Substitutions in a minibinder against a Spongiibacter DUF4440 protein

The binder covers a surface of the Spongiibacter DUF4440 domain-containing protein where helices, strands and loops present a mixture of aromatic, aliphatic and charged side chains. All structures and binding effects described here are computed, not measured.

Target sequence: METLLAERDIQQQLIRFARAMDARDWAAMAAILSDDAVADFGLGPVVGRDEVVASIRPYLEACGPSQHLLGNFLIEVRGDSAYSETYVADLHLSKDPASELSFRTLGNYSDRWVRRDGVWLLCSRHKDNRATVGSMDVFSR

Starting binder sequence: MKVKAMLMKIGPFDALIFEDEDGNLLGVKVDPVSEKIIELFESGKFYPGEIEDADDPDYYRIRVVIDEEEGEEVEFEVPKSAVKKLNLLV

The predicted pose of the binder on its target:
């Protein structure tokens, strides 16, 4: 029972994070991250909640509409710690509605979670862009 | 190989991001690149360029066209170990 509730809560936090990205809701994103959260884009660790948000925010504010669809959840809970693997199919369009530019990935999140004060928080995220399609031009000014 | 180069902020650090003709993304932190060279890049703008092996086998040679009208180009070398596949979290 307790493990099933934890898995459900972690899946909801994954969904809230994806929806926060698409809504540009940085406060909602920050609320899901632990204060000591770590992420790595391939250039080494970015440490801290605010630094993780800062590593995402400029890109999503530079492009137009986005959508992060999640699926194929694998969640392993061990007490107050957890690990998850999640596929993400993300799509980003240009701010220019006449543009046909897009950027999308066949991505995977490898995430670590900690429960603090009854809330599951994302404390580590590694994204593997298994394939990237389109162009980073959607993120250019 | 032909690339497009862009200076971008990734979290706490600036990086040069390279997109090749196949859409693959590579990046290098600013640290191994001369500050004087980095100052020539406008943030968020793409620049045509090329990446090739340097004379030193542990280094890439990168050439970027900064201003096509003025004919300004910059060439620099970075350790191959400093160039990473990028997995943007966006």
């Amino acid at each position: 029972m307790e493990t099933l509730l934890a898995e459900r809560d972690i899946q909801q936090q994954l969904i809230r994070f994806a929806r926060a990205m698409d809504a540009r809701d940085w406060a909602a994103m920050a609320a899901i991250l632990s204060d000591d959260a770590v992420a790595d884009f391939g250039l080494g660790p970015v440490v801290g909640r605010d630094e993780v948000v800062a590593s995402i925010r400029p890109y999503l504010e530079a492009c137009g509409p986005s959508q992060h669809l999640l699926g194929n959840f694998l969640i392993e809970v061990r007490g107050d710690s957890a690990y998850s693997e999640t596929y993400v199919a993300d799509l980003h369009l240009s701010k220019d509605p006449a543009s046909e530019l897009s950027f999308r990935t066949l991505g995977n999140y490898s995430d670590r979670w900690v429960r603090r004060d009854g809330v599951w928080l994302l404390c580590s995220r590694h994204k593997d862009n298994r394939a990237t399609v389109g162009s980073m031009d959607v993120f250019s000014r | 190989m032909k690339v497009k180069a862009m200076l971008m902020k990734i979290g706490p650090f600036d990086a040069l991001i390279f997109e090749d003709e196949d859409g693959n993304l590579l990046g290098v932190k600013v640290d191994p690149v001369s500050e004087k060279i980095i100052e020539l890049f406008e943030s968020g703008k793409f620049y045509p360029g090329e990446i090739e092996d340097a004379d030193d086998p542990d280094y890439y040679r990168i050439r970027v066209v900064i201003d096509e009208e003025e004919g300004e180009e910059v060439e620099f070398e970075v350790p191959k170990s400093a160039v990473k596949k990028l997995n943007l979290l966006v």

The binder's strands lie against target Leu43, Tyr59 and Met136, while its C-terminal loop reaches target Phe41 and Lys127. Each step modifies the reference, the best design so far, and is compared with it. Only improvements are carried forward.

If the binder is given phenylalanine 46 to tryptophan, it is predicted to bind about as well. Either ring at this loop position rests against target Met136. Tryptophan turns contacts with target Asp137 and Ser140 into hydrogen bonds, with no evident benefit.

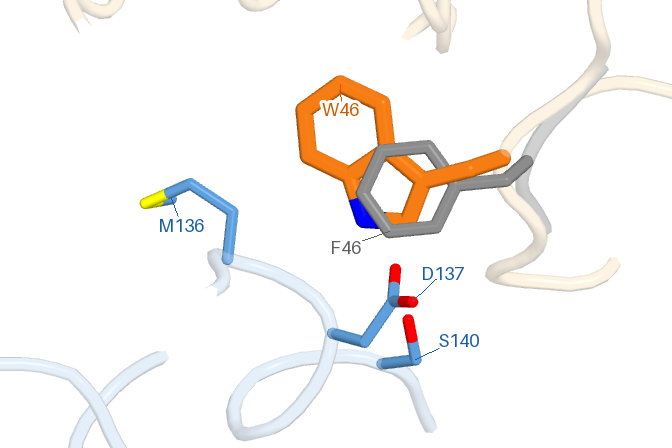
Phenylalanine 46 to tryptophan, with the old side chain gray, the new one orange, and target Met136, Asp137 and Ser140 blue. In every panel, a dashed line is a polar contact in that particular model; some don't hold up in repeat predictions, and the text doesn't count them.

When alanine 15 to tryptophan is modeled, the complex is destabilized. Alanine, in the second strand, only grazes target Leu43. The large ring may lack room, but its position is too uncertain to establish a cause.

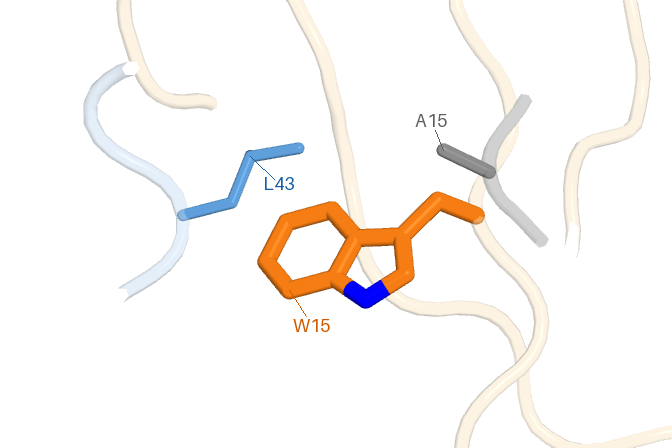
Alanine 15 to tryptophan, with target Leu43.

The model estimates that isoleucine 10 to valine boosts binding. The shorter first-strand side chain keeps target Phe41 and adds Leu43, while binder Phe13 gains target Gly44. Removing one carbon may let this target loop settle closer. The variant becomes the reference.

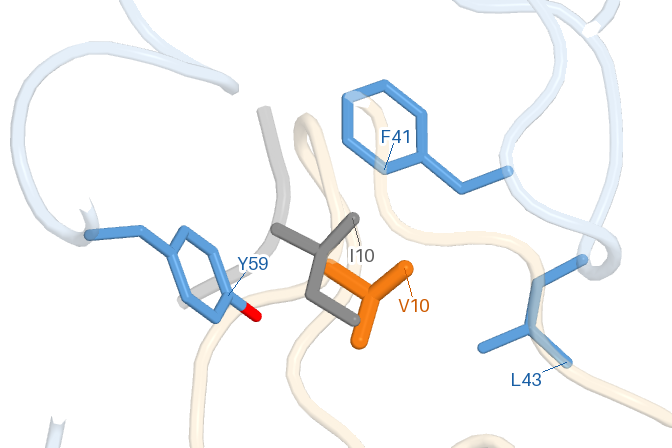
Isoleucine 10 to valine, with target Phe41, Leu43 and Tyr59.

With valine 90 to isoleucine engineered in, the binder is predicted to be an essentially unchanged partner. Both terminal residues contact target Tyr59 and Phe139, and a backbone hydrogen bond merely moves from target Lys127 to His92. Valine stays.

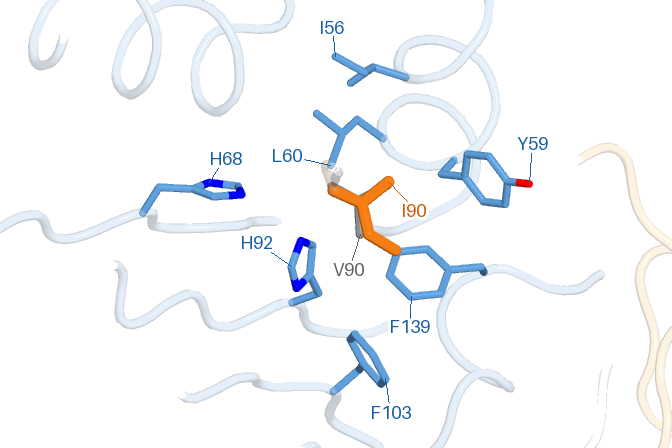
Valine 90 to isoleucine, with target Tyr59, His68, His92 and Phe139.

Adding lysine 84 to valine, leucine 88 to phenylalanine and leucine 89 to phenylalanine is expected to make binding weaker. Within the C-terminal loop, positions 84 and 88 keep their partners, but position 89 loses target Phe41, Ile56 and Arg125. That loss is a plausible cause, although no substitution is isolated.

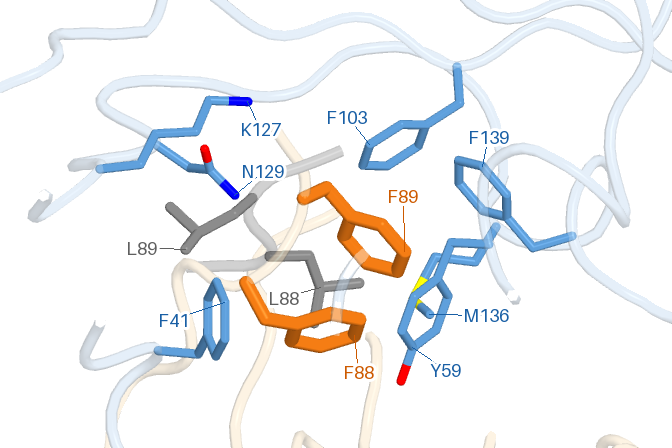
Leucines 88 and 89 to phenylalanine, with target Phe41, Tyr59, Lys127 and Met136.

Following isoleucine 17 to valine, phenylalanine 46 to leucine and leucine 89 to tryptophan, predicted binding is enhanced. Binder Trp89 keeps target Phe41, Ile56 and Arg125 and exchanges Lys127 for Phe17, Ala39 and Val52, suggesting that its indole fills a hydrophobic pocket more completely. Binder Val17 and Leu46 both retain target Met136. The credit cannot be divided, and all three enter the reference.

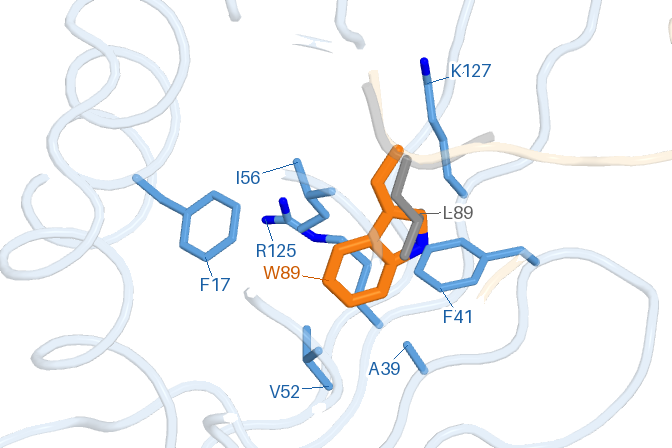
Leucine 89 to tryptophan, with target Phe17, Ala39, Phe41, Val52 and Ile56.

Given glutamate 19 to isoleucine, glutamate 42 to isoleucine and lysine 84 to leucine, the binder is predicted to bind worse. Binder Ile19, in the second strand, cannot reproduce glutamate's hydrogen bond to the target Met136 backbone. Loop position 42 loses its backbone bond to target Arg141, and position 84 loses target Gly42. Any of these may contribute.

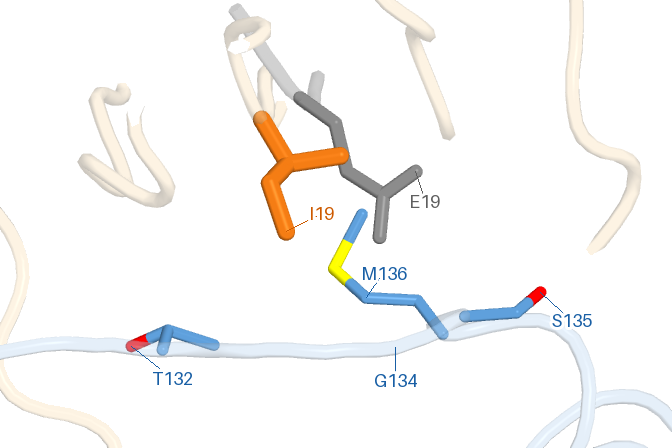
Glutamate 19 to isoleucine, with target Ser135 and Met136.

When asparagine 87 to aspartate is modeled, the complex is largely unaffected. This loop residue keeps its hydrogen bonds to the backbones of target Phe41 and Asn129, which may explain why a negative charge beside target Asp128 is tolerated. Asparagine stays.

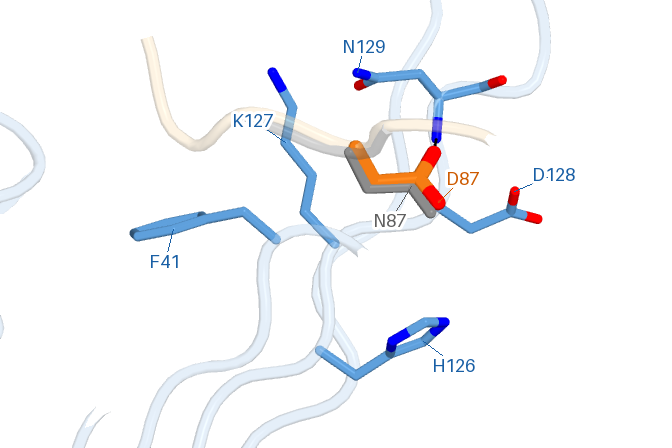
Asparagine 87 to aspartate, with target Phe41, Asp128 and Asn129.

The model estimates that glutamate 19 to lysine, leucine 86 to serine and asparagine 87 to aspartate together diminish binding. Binder Lys19 leaves target Met136 for Thr132 and Gly134, and the small, polar serine gives up leucine's contact with target Gly42 and Leu43. Because the aspartate has little effect alone, the other two are likelier causes.

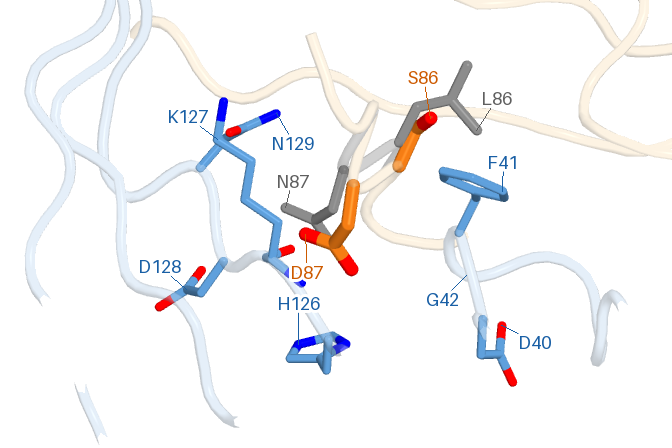
Asparagine 87 to aspartate and leucine 86 to serine, with target Phe41, Gly42 and Asn129.

With glutamate 42 to glutamine, the target is expected to find the binder much the same partner. The backbone bond to target Arg141 disappears again, so it seems dispensable, though new hydrogen bonds from binder Lys4 and Glu19 to target Ser135 may compensate.

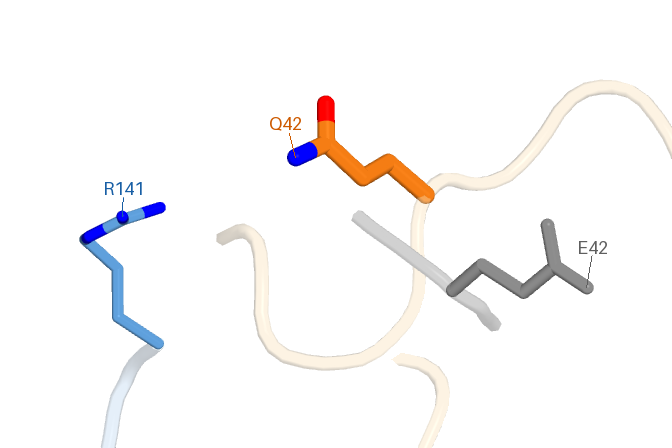
Glutamate 42 to glutamine, with target Arg141 and the old binder laid onto the new pose.

Adding phenylalanine 13 to tyrosine, valine 17 to isoleucine and glycine 23 to valine is predicted to make binding tighter. In the second strand, binder Tyr13 keeps target Leu43 and Gly44 and hydrogen-bonds to the Pro45 backbone, presumably through its hydroxyl. The restored isoleucine spans target Tyr59 and Met136. In the third strand, valine reaches target Phe103, Thr132, Val133 and Gly134, where glycine only brushes Thr132. Each could help, and all three join the reference.

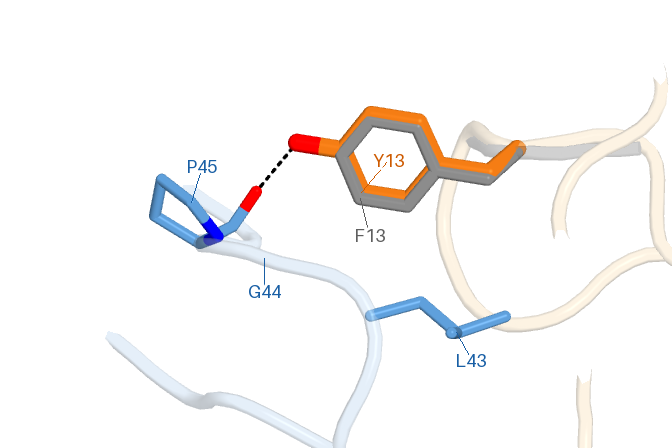
Phenylalanine 13 to tyrosine, with target Leu43, Gly44 and Pro45.

Following glutamate 19 to methionine, computed binding is reduced. Methionine still lies against target Ser135 and Met136 but hydrogen-bonds to neither, and binder Lys4 also loses its bond to target Ser135. As with isoleucine and lysine here, the missing carboxylate is a plausible explanation.

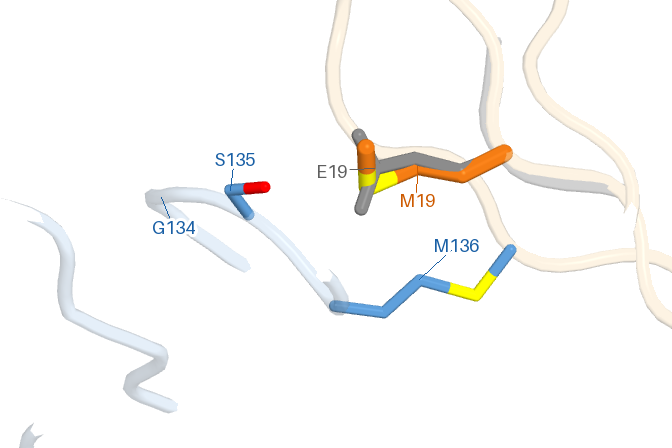
Glutamate 19 to methionine, with target Gly134, Ser135 and Met136.

If the binder receives lysine 4 to histidine, glycine 44 to tyrosine and leucine 46 to asparagine, it is expected to bind worse. The first-strand histidine drops the hydrogen bond to target Ser135. Asparagine bonds to target Asp137 but leaves Met136 and Ser140. The loop tyrosine adds contact with target Arg141, apparently too little to compensate.

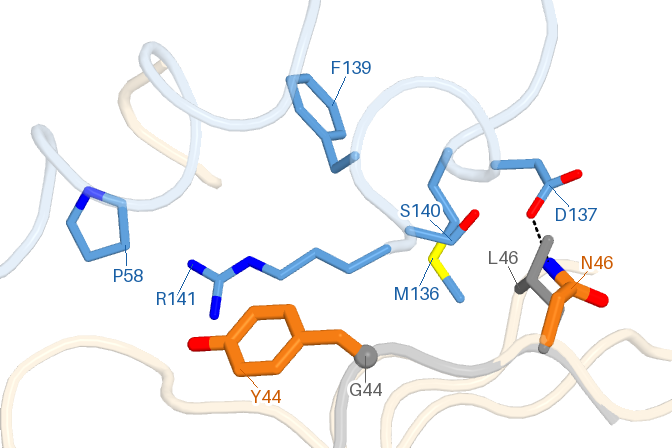
Glycine 44 to tyrosine and leucine 46 to asparagine, with target Met136, Asp137 and Arg141.

When leucine 46 to histidine is modeled, the complex is strongly destabilized. Like asparagine, histidine bonds to target Asp137 while abandoning Met136 and Ser140, and binder Gly44 also loses its backbone bond to target Arg141. Phenylalanine, tryptophan and leucine all reach target Met136, suggesting that this position needs nonpolar contact with the methionine.

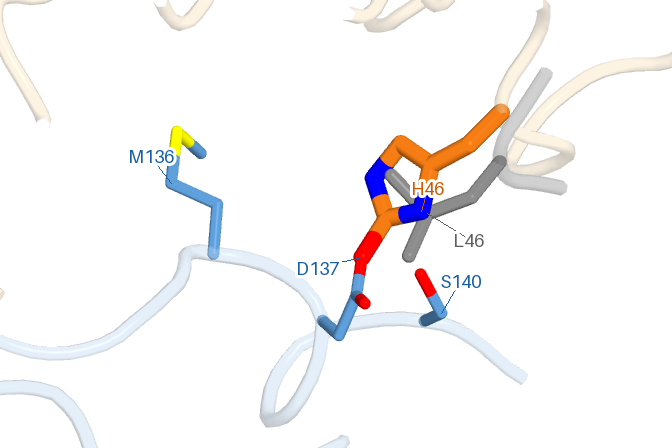
Leucine 46 to histidine, with target Met136, Asp137 and Ser140.

The model estimates that lysine 85 to proline boosts binding. The contacts do not explain this: a salt bridge to target Asp128 and a hydrogen bond to the Asn129 backbone are lost, and proline only skims target Phe41 and Gly42. Its ring may stiffen the C-terminal loop in the bound shape. The substitution is kept.

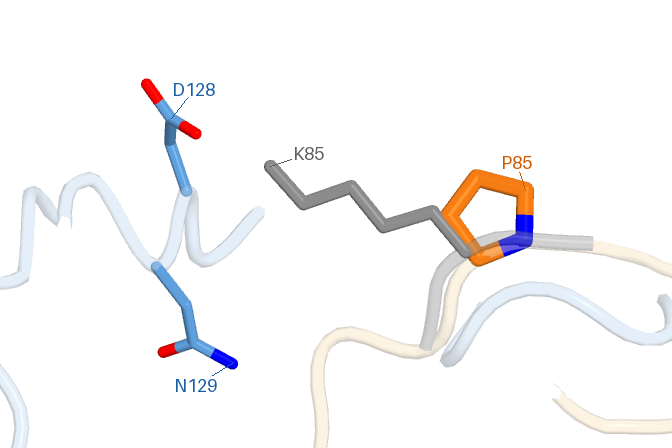
Lysine 85 to proline, with target Asp128 and Asn129.

With lysine 4 to glutamine, methionine 8 to tyrosine and leucine 88 to tyrosine, the binder is predicted to be a far looser partner. Glutamine loses the bond to target Ser135, and binder Tyr88 loses target Phe41. In the first strand, binder Tyr8 trades target Pro58 for hydrogen bonds to Arg141 and the Phe139 backbone. Both new rings contact target Tyr59 and may crowd it, but their effects are not separated.

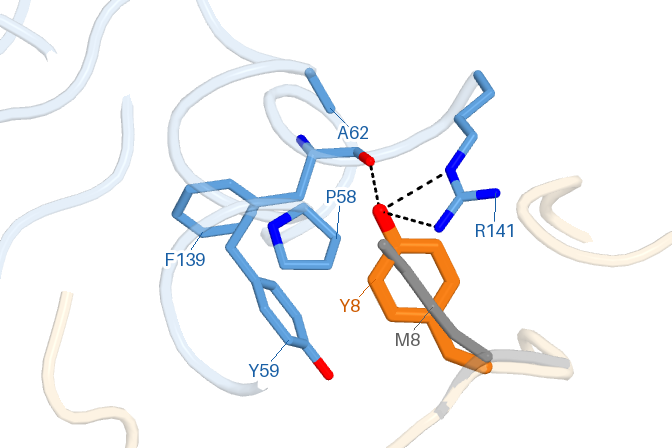
Methionine 8 to tyrosine, with target Pro58, Tyr59, Phe139 and Arg141.

The best design overall carries Val10, Tyr13, Val23, Leu46, Pro85 and Trp89, with Ile17 restored. It is predicted to bind far better than the starting binder, and its interface is modeled with confidence.

Final binder sequence: MKVKAMLMKVGPYDALIFEDEDVNLLGVKVDPVSEKIIELFESGKLYPGEIEDADDPDYYRIRVVIDEEEGEEVEFEVPKSAVKPLNLWV

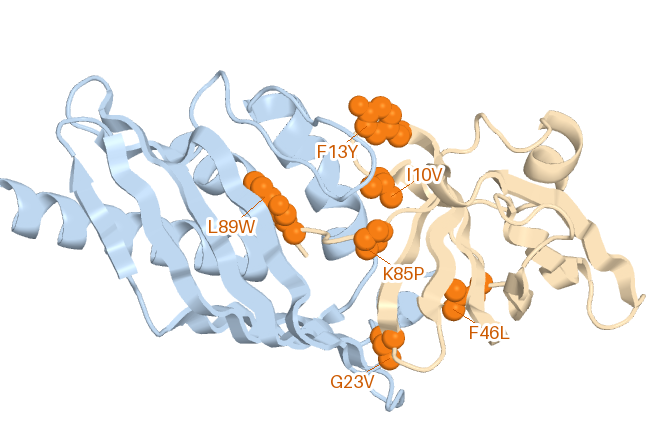
The final complex, with the target pale blue, the binder pale orange, and side chains that differ from the start as orange spheres.

The predictions favor a largely hydrophobic interface. Binder Trp89 occupies the pocket around target Phe17, Phe41 and Ile56, binder Val10 and Leu86 flank target Leu43, and binder Ile17 and Leu46 cover target Met136. A compact valine at 10 and a rigid proline at 85 have individual support, whereas tryptophan at 89, leucine at 46, tyrosine at 13 and valine at 23 are supported only in combinations. The favored polar contacts run from binder Glu19 to target Ser135 and Met136, and from binder position 87 to the target backbone.

The predictions disfavor replacing the carboxylate at 19, a polar side chain at 46 and tryptophan at 15. Less certainly, they disfavor serine at 86, phenylalanine at 89, aromatic rings at 8 and 88, and replacing lysine at 4. They also argue against giving up nonpolar contact with target Met136 to gain a hydrogen bond.